User: A tyrosine on a strand, beside a loop bearing an isoleucine, marks this site on a Paenibacillus BppU N-terminal domain-containing protein.

The target is: MAMKNQNFEMFAGDTKNVTVTVTGVDLTGASVKWAMKKSIYNAEPDVYKDTLTGVTITAPDKFVIAFKPADTAALSGGFYHEAEVTDASGNVSTLLSGTITVNRSGV

The starting nanobody is: QVQLVESGGGLVQSGDSLRLSCTASGRSISLYLVGWYRQAPGKRRELVADILDESYINYADSVKGRFTISRDNTKDTVYLQMNSLKPEDTAVYYCNAFLLLSKSSYWGKGTQVTVSS

Numbering is sequential along each chain, not an antibody scheme. Each design modifies the template, the best so far. Would the binder bind better or worse after Y56V+F98W?

Expert: Far worse, by prediction. All structures and binding outcomes here are computed, and none comes from an experiment. In CDR2, Tyr56 lies against target Phe79 and Tyr80 and hydrogen-bonds to the Lys38 backbone, while CDR3's Phe98 meets target Ile40. The variant cannot be placed reliably. Valine may be too short, or tryptophan too bulky.

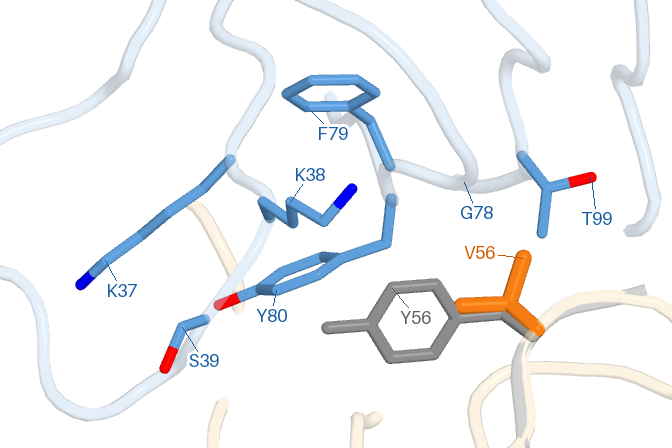
Y56V overlaid on the template's pose near target Lys38 and Tyr80, with the old side chain gray, the new orange and target residues blue. Dashes in these pictures mark polar contacts in a single prediction; a bond that most other predictions lack is treated as absent in the text.

User: Does L31I+Y56F outperform the template at binding?

Expert: No, it is predicted to underperform. In CDR1, Ile31 loses leucine's contacts with target Leu96 and Ser97, including a backbone hydrogen bond. Binder Phe56 keeps the aromatic packing but lacks the hydroxyl that bonds to target Lys38. Either loss could contribute.

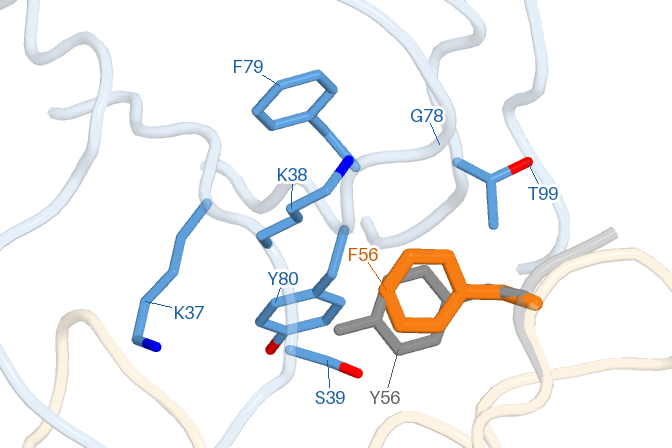
Y56F beside target Lys38, Phe79 and Tyr80.

User: Does F98D+S102R bind less or more avidly?

Expert: Much less avidly, in the prediction, with no dependable pose. Aspartate puts a charge where binder Phe98 meets hydrophobic target Ile40, a plausible cost. Arginine also adds bulk where binder Ser102 only grazes target Glu84.

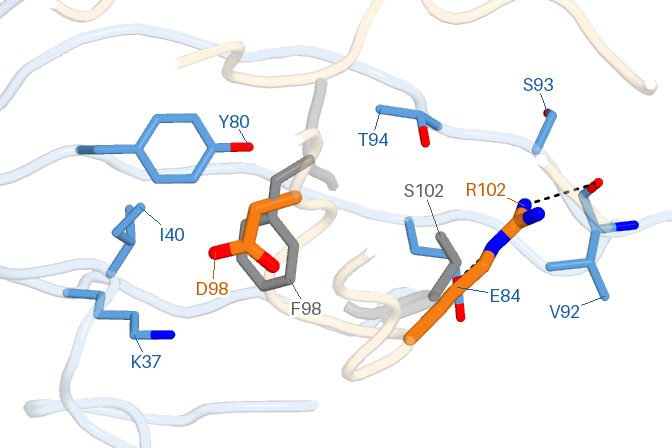
F98D+S102R near target Ile40 and Glu84.

User: Would D53H+L100Y+S102R help or hurt the interaction?

Expert: It is expected to hurt greatly. Binder Asp53 hydrogen-bonds to target Asn7, and binder Leu100 nestles among target Ala35, Lys37 and Tyr80. Larger rings may not fit, but no clear pose emerges to show this.

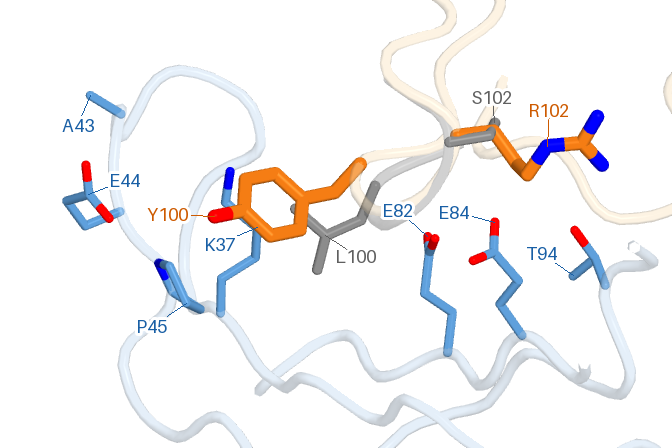
L100Y+S102R near target Lys37, Glu82 and Glu84.

User: What is the expected outcome of L33F+L101N?

Expert: Likely severely impaired, with the placement uncertain. Binder Leu101 covers target strand residues including Lys33, Trp34 and Ala35, and polar asparagine probably replaces that packing poorly. Binder Phe33 might also crowd target Ile40 and Tyr80.

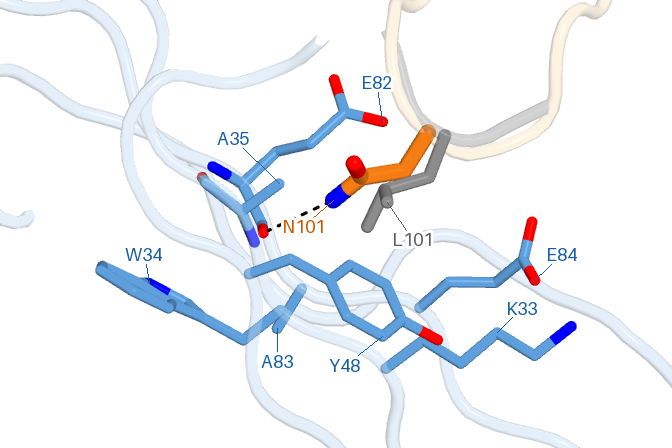
L101N against target Lys33, Trp34 and Glu82.

User: Would binding be better or worse after D50A+Y56F+N96V?

Expert: Better, by prediction, so this becomes the template. Binder Phe56 gives up its hydrogen bond and rests against target Lys38, Ile40, Phe79 and Tyr80. Binder Ala50, like the aspartate before it, only brushes target Ile40, and position 96 makes no lasting contact either way. Elsewhere, binder Ser30 gains a hydrogen bond to target Lys4, while binder Asp53 loses its bond to target Asn7. A less polar surface around Ile40 may help, though no single substitution can take the credit.

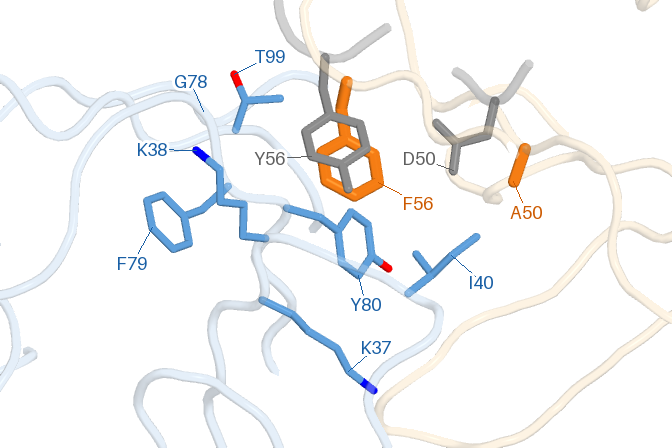
Y56F+D50A around target Lys38, Ile40 and Tyr80.

User: Does L52I+L99R outperform this new template?

Expert: No, it is predicted to fall far short, without a settled pose. Binder Leu52 sits on target Tyr80 and Gly98, and binder Leu99 on target Glu82 and Thr94. Altered branching or a long charged side chain could disturb that fit.

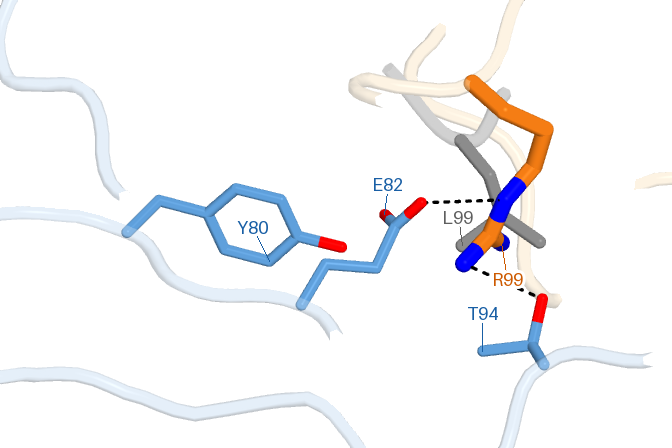
L99R near target Tyr80, Glu82 and Thr94.

User: Is L52Y+L100R+L101K a less or more avid binder?

Expert: Far less avid, as modelled, and no trustworthy arrangement appears. Binder Leu100 and Leu101 supply nonpolar packing and backbone hydrogen bonds to target Glu82. Positive charges near that glutamate apparently do not compensate, though binder Tyr52 could also be responsible.

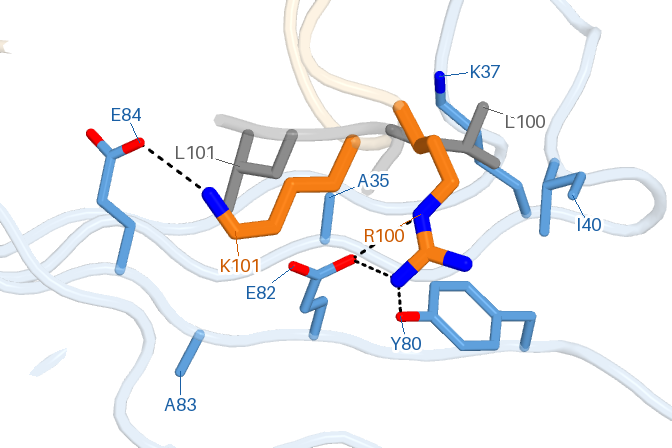
L100R+L101K near target Tyr80, Glu82 and Glu84.

User: Would L31T+L33M+F56Q help or hurt?

Expert: Neither, really: predicted binding is similar, and the template stays. The nanobody adopts a different pose, in which its Thr31 has no steady partner, its Met33 meets target Tyr41 instead of Tyr80, and its Gln56 skims target Ile40 and Tyr41. These sparser contacts do not explain the tie.

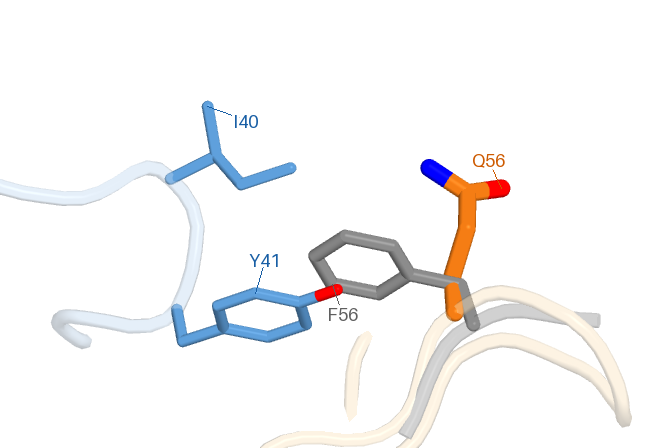
F56Q near target Ile40 and Tyr41, with the old binder overlaid on the new pose.

User: What should I expect from S55G+L99I+L100G?

Expert: Likely much weaker binding, with no reliable placement. The glycines remove side chains that meet target Thr99, Ile40 and Tyr80, and may loosen both binder loops. The effect of binder Ile99 cannot be separated out.

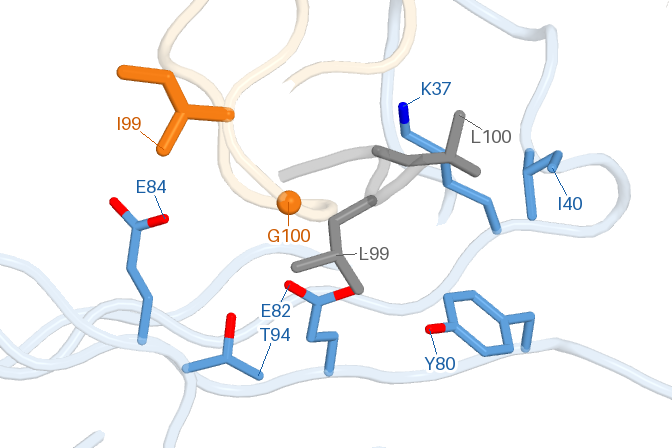
L99I+L100G near target Ile40, Tyr80 and Thr94.

User: Is binding better or worse after S55Y+F98M+L99D?

Expert: Far worse, the prediction suggests. Binder Asp99 would replace leucine's packing with a negative charge beside target Glu82. Repulsion is plausible, but the pose is unresolved and the other substitutions may matter.

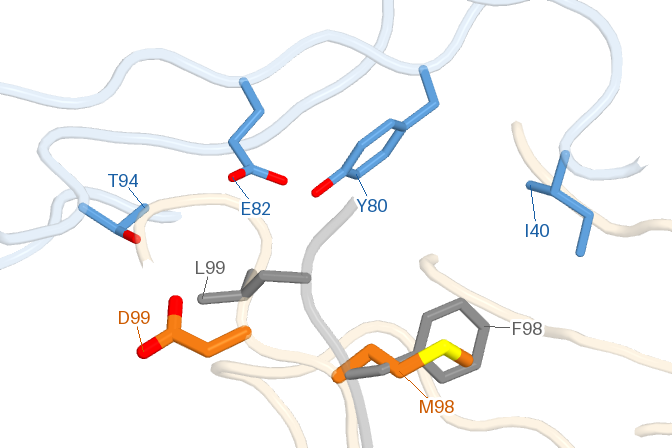
F98M+L99D overlaid on the template's pose near target Ile40 and Glu82.

User: Does F56M+L99R outperform the template?

Expert: No, its computed binding is weaker. In a different pose, binder Met56 only grazes target Ile40 and Tyr41, losing the ring's contacts with target Phe79 and Tyr80. Binder Arg99 ends up brushing target Lys37 rather than pairing with Glu82.

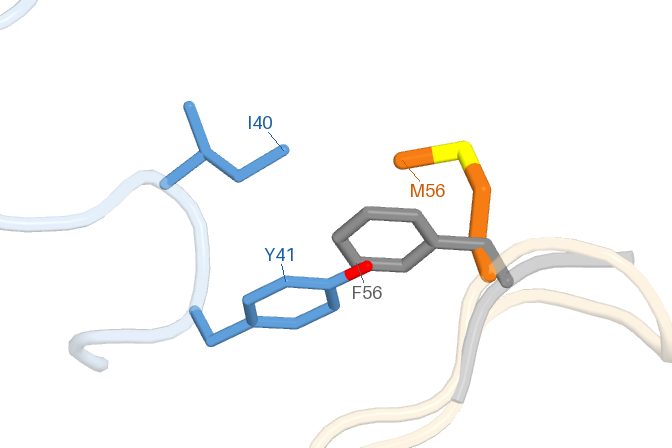
F56M near target Ile40 and Tyr41, with the old binder superposed on the new pose.

User: Would L31R+L33H+F56W bind less or more avidly?

Expert: Much less avidly, by prediction, with no convincing pose. Polar side chains replace CDR1 leucines that touch target Leu96 and Tyr80, and tryptophan enlarges the binder's ring beside target Ile40. Lost packing and crowding are both possible.

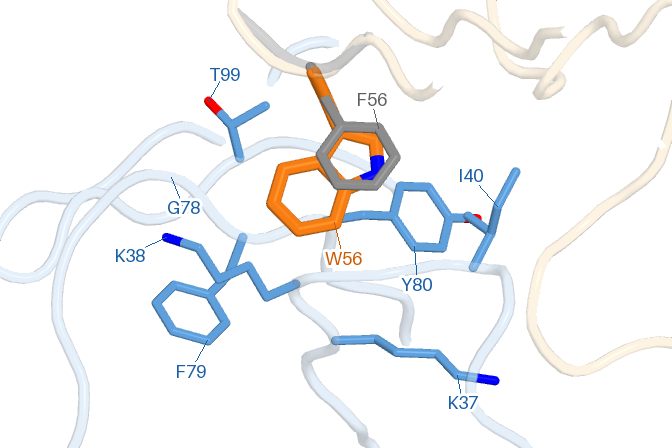
F56W overlaid on the template's pose near target Ile40, Phe79 and Tyr80.

User: Would S28T+L33I help or hurt?

Expert: It is predicted to help, and becomes the template. Binder Ile33 keeps target Tyr80 and adds Ile40, so its branched shape may suit that hydrophobic junction. The binder's Leu31 and Tyr32 now reach target Met3, while its Ser30 lets go of target Lys4. Binder position 28 makes no steady contact before or after, but threonine could influence CDR1's shape.

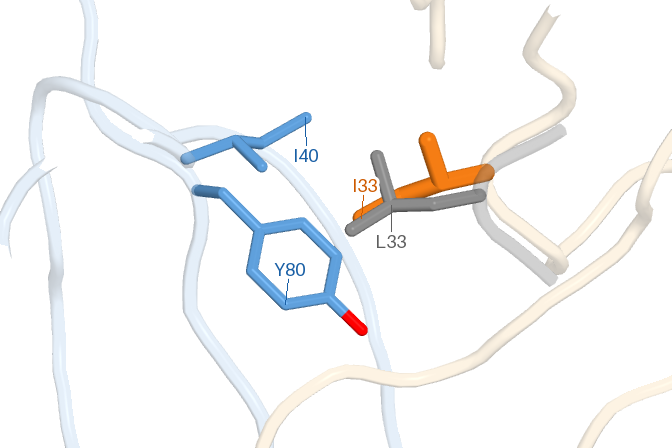
L33I beside target Ile40 and Tyr80.

User: What is the expected outcome of L31R+L100I?

Expert: Likely impaired. Binder Arg31 loses leucine's hold on target Met3, Lys4, Asn5 and Ser97. Binder Ile100 leaves target Ile40 and Tyr80, and its backbone bond moves from target Glu82 to Lys37. The pose shifts, and binder Ile33 loses its packing too.

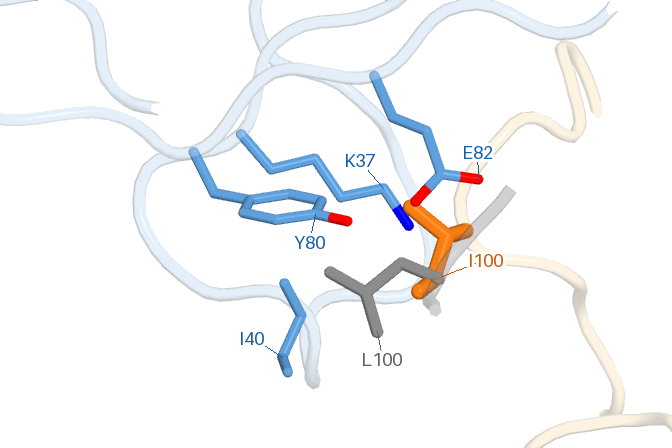
L100I among target Lys37, Ile40, Tyr80 and Glu82.

User: Would the nanobody bind better or worse after I33L+L99F?

Expert: Far worse, as computed. Binder Leu33 still meets target Ile40 and Tyr80, but binder Phe99 loses target Met3 and Thr94 and only skims Glu82. CDR1 also releases Met3, so a poorer fit at the target's N-terminus may contribute.

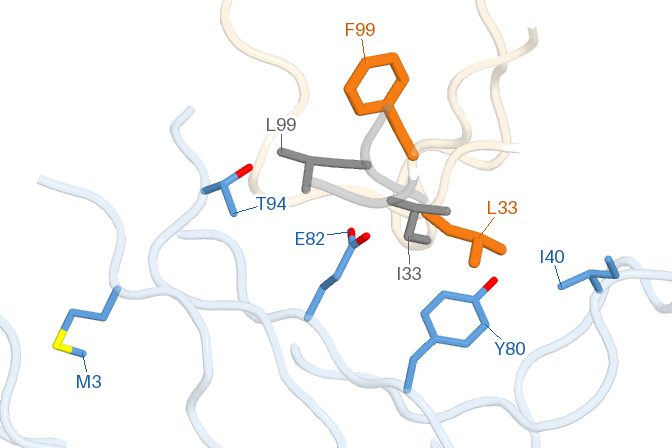
I33L+L99F near target Met3, Ile40, Tyr80 and Thr94.

User: Does I33L+L52I outperform the template?

Expert: No, it is predicted to underperform badly, with no secure placement. Both binder positions touch target Tyr80 in the template. These swaps preserve size and hydrophobicity, which suggests that shape matters around that ring.

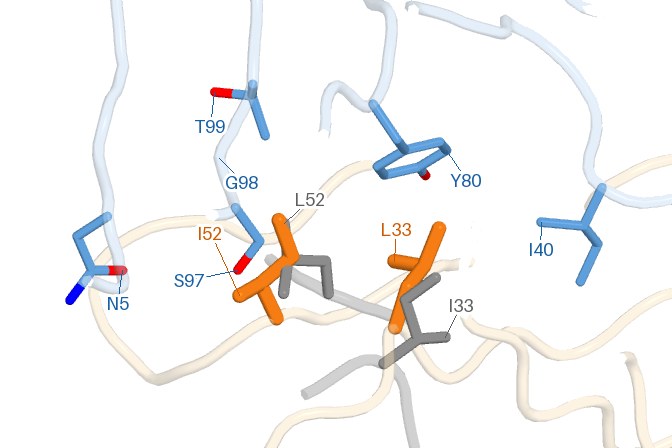
I33L+L52I around target Ile40, Tyr80 and Gly98.

User: Does D53S+L99H+L100I bind less or more avidly?

Expert: Far less avidly, by prediction, and its position is uncertain. Binder Asp53 only brushes target Asn7 and Thr99, so disturbing the CDR3 leucines against target Met3, Thr94, Ile40 and Tyr80 seems the likelier cause.

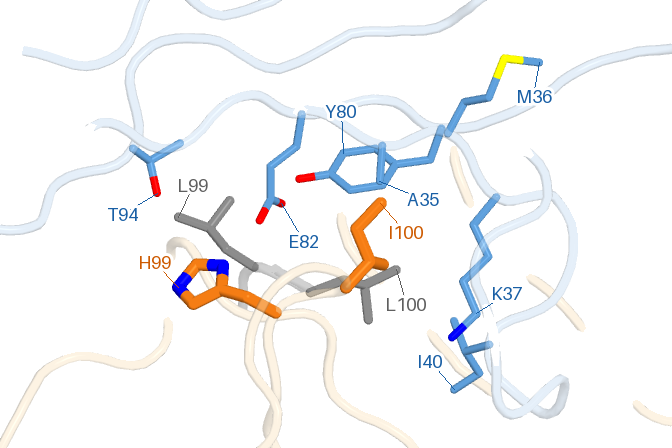
L99H+L100I near target Ile40, Tyr80 and Thr94.

User: Would L31N+D53N+S102T help or hurt?

Expert: Hurt, according to the prediction. Binder Asn53 gains a hydrogen bond to target Thr99, and binder Thr102 adds bonds to target Glu82 and Thr94. Binder Asn31 keeps target Met3 and Ser97 but loses Lys4 and Asn5. The new polar bonds may not repay the lost packing.

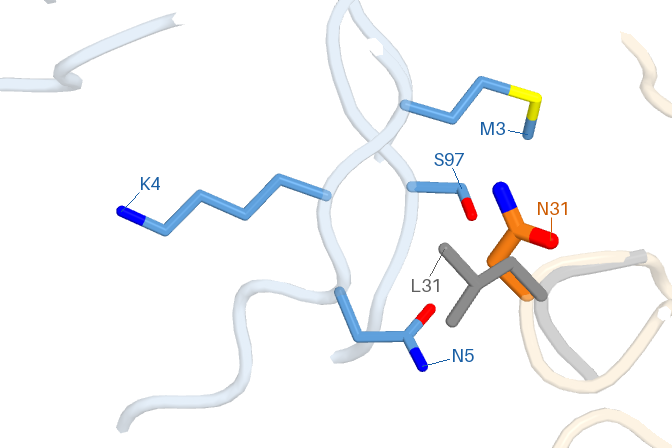
L31N beside target Met3, Lys4, Asn5 and Ser97.

User: Which design is best overall?

Expert: The one carrying S28T+L33I+D50A+Y56F+N96V. It is predicted to bind far better than the start, with moderate confidence in its interface.

Its sequence is: QVQLVESGGGLVQSGDSLRLSCTASGRTISLYIVGWYRQAPGKRRELVAAILDESFINYADSVKGRFTISRDNTKDTVYLQMNSLKPEDTAVYYCVAFLLLSKSSYWGKGTQVTVSS

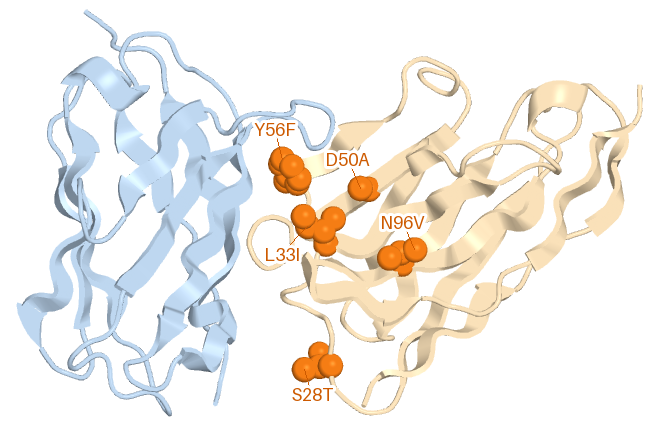
The final complex, with the target pale blue, the binder pale orange and side chains that differ from the start as orange spheres.

User: What does this target want from a binder?

Expert: The predictions favor closely fitting hydrophobic side chains around target Tyr80 and Ile40, supplied by binder Ile33, Leu52, Phe56, Phe98 and Leu100, with framework Leu47 reaching target Ile40 and Tyr41. They also favor leucine at binder positions 31 and 99, beside target Met3, and at 101, against target Lys33 and Trp34. Backbone hydrogen bonds frame this packing, from binder residues 100 to 102 to target Glu82 and from binder Leu31 to target Ser97. Nonpolar Ala50 and Val96, along with Thr28, accompany the binder's gains with little direct contact.

The predictions argue against charged residues, glycine or larger rings in place of the CDR3 leucines, and against assuming that leucine and isoleucine are interchangeable or that extra hydrogen bonds repay lost packing. Every design combines substitutions, so these preferences are firmer as a pattern than at any single position.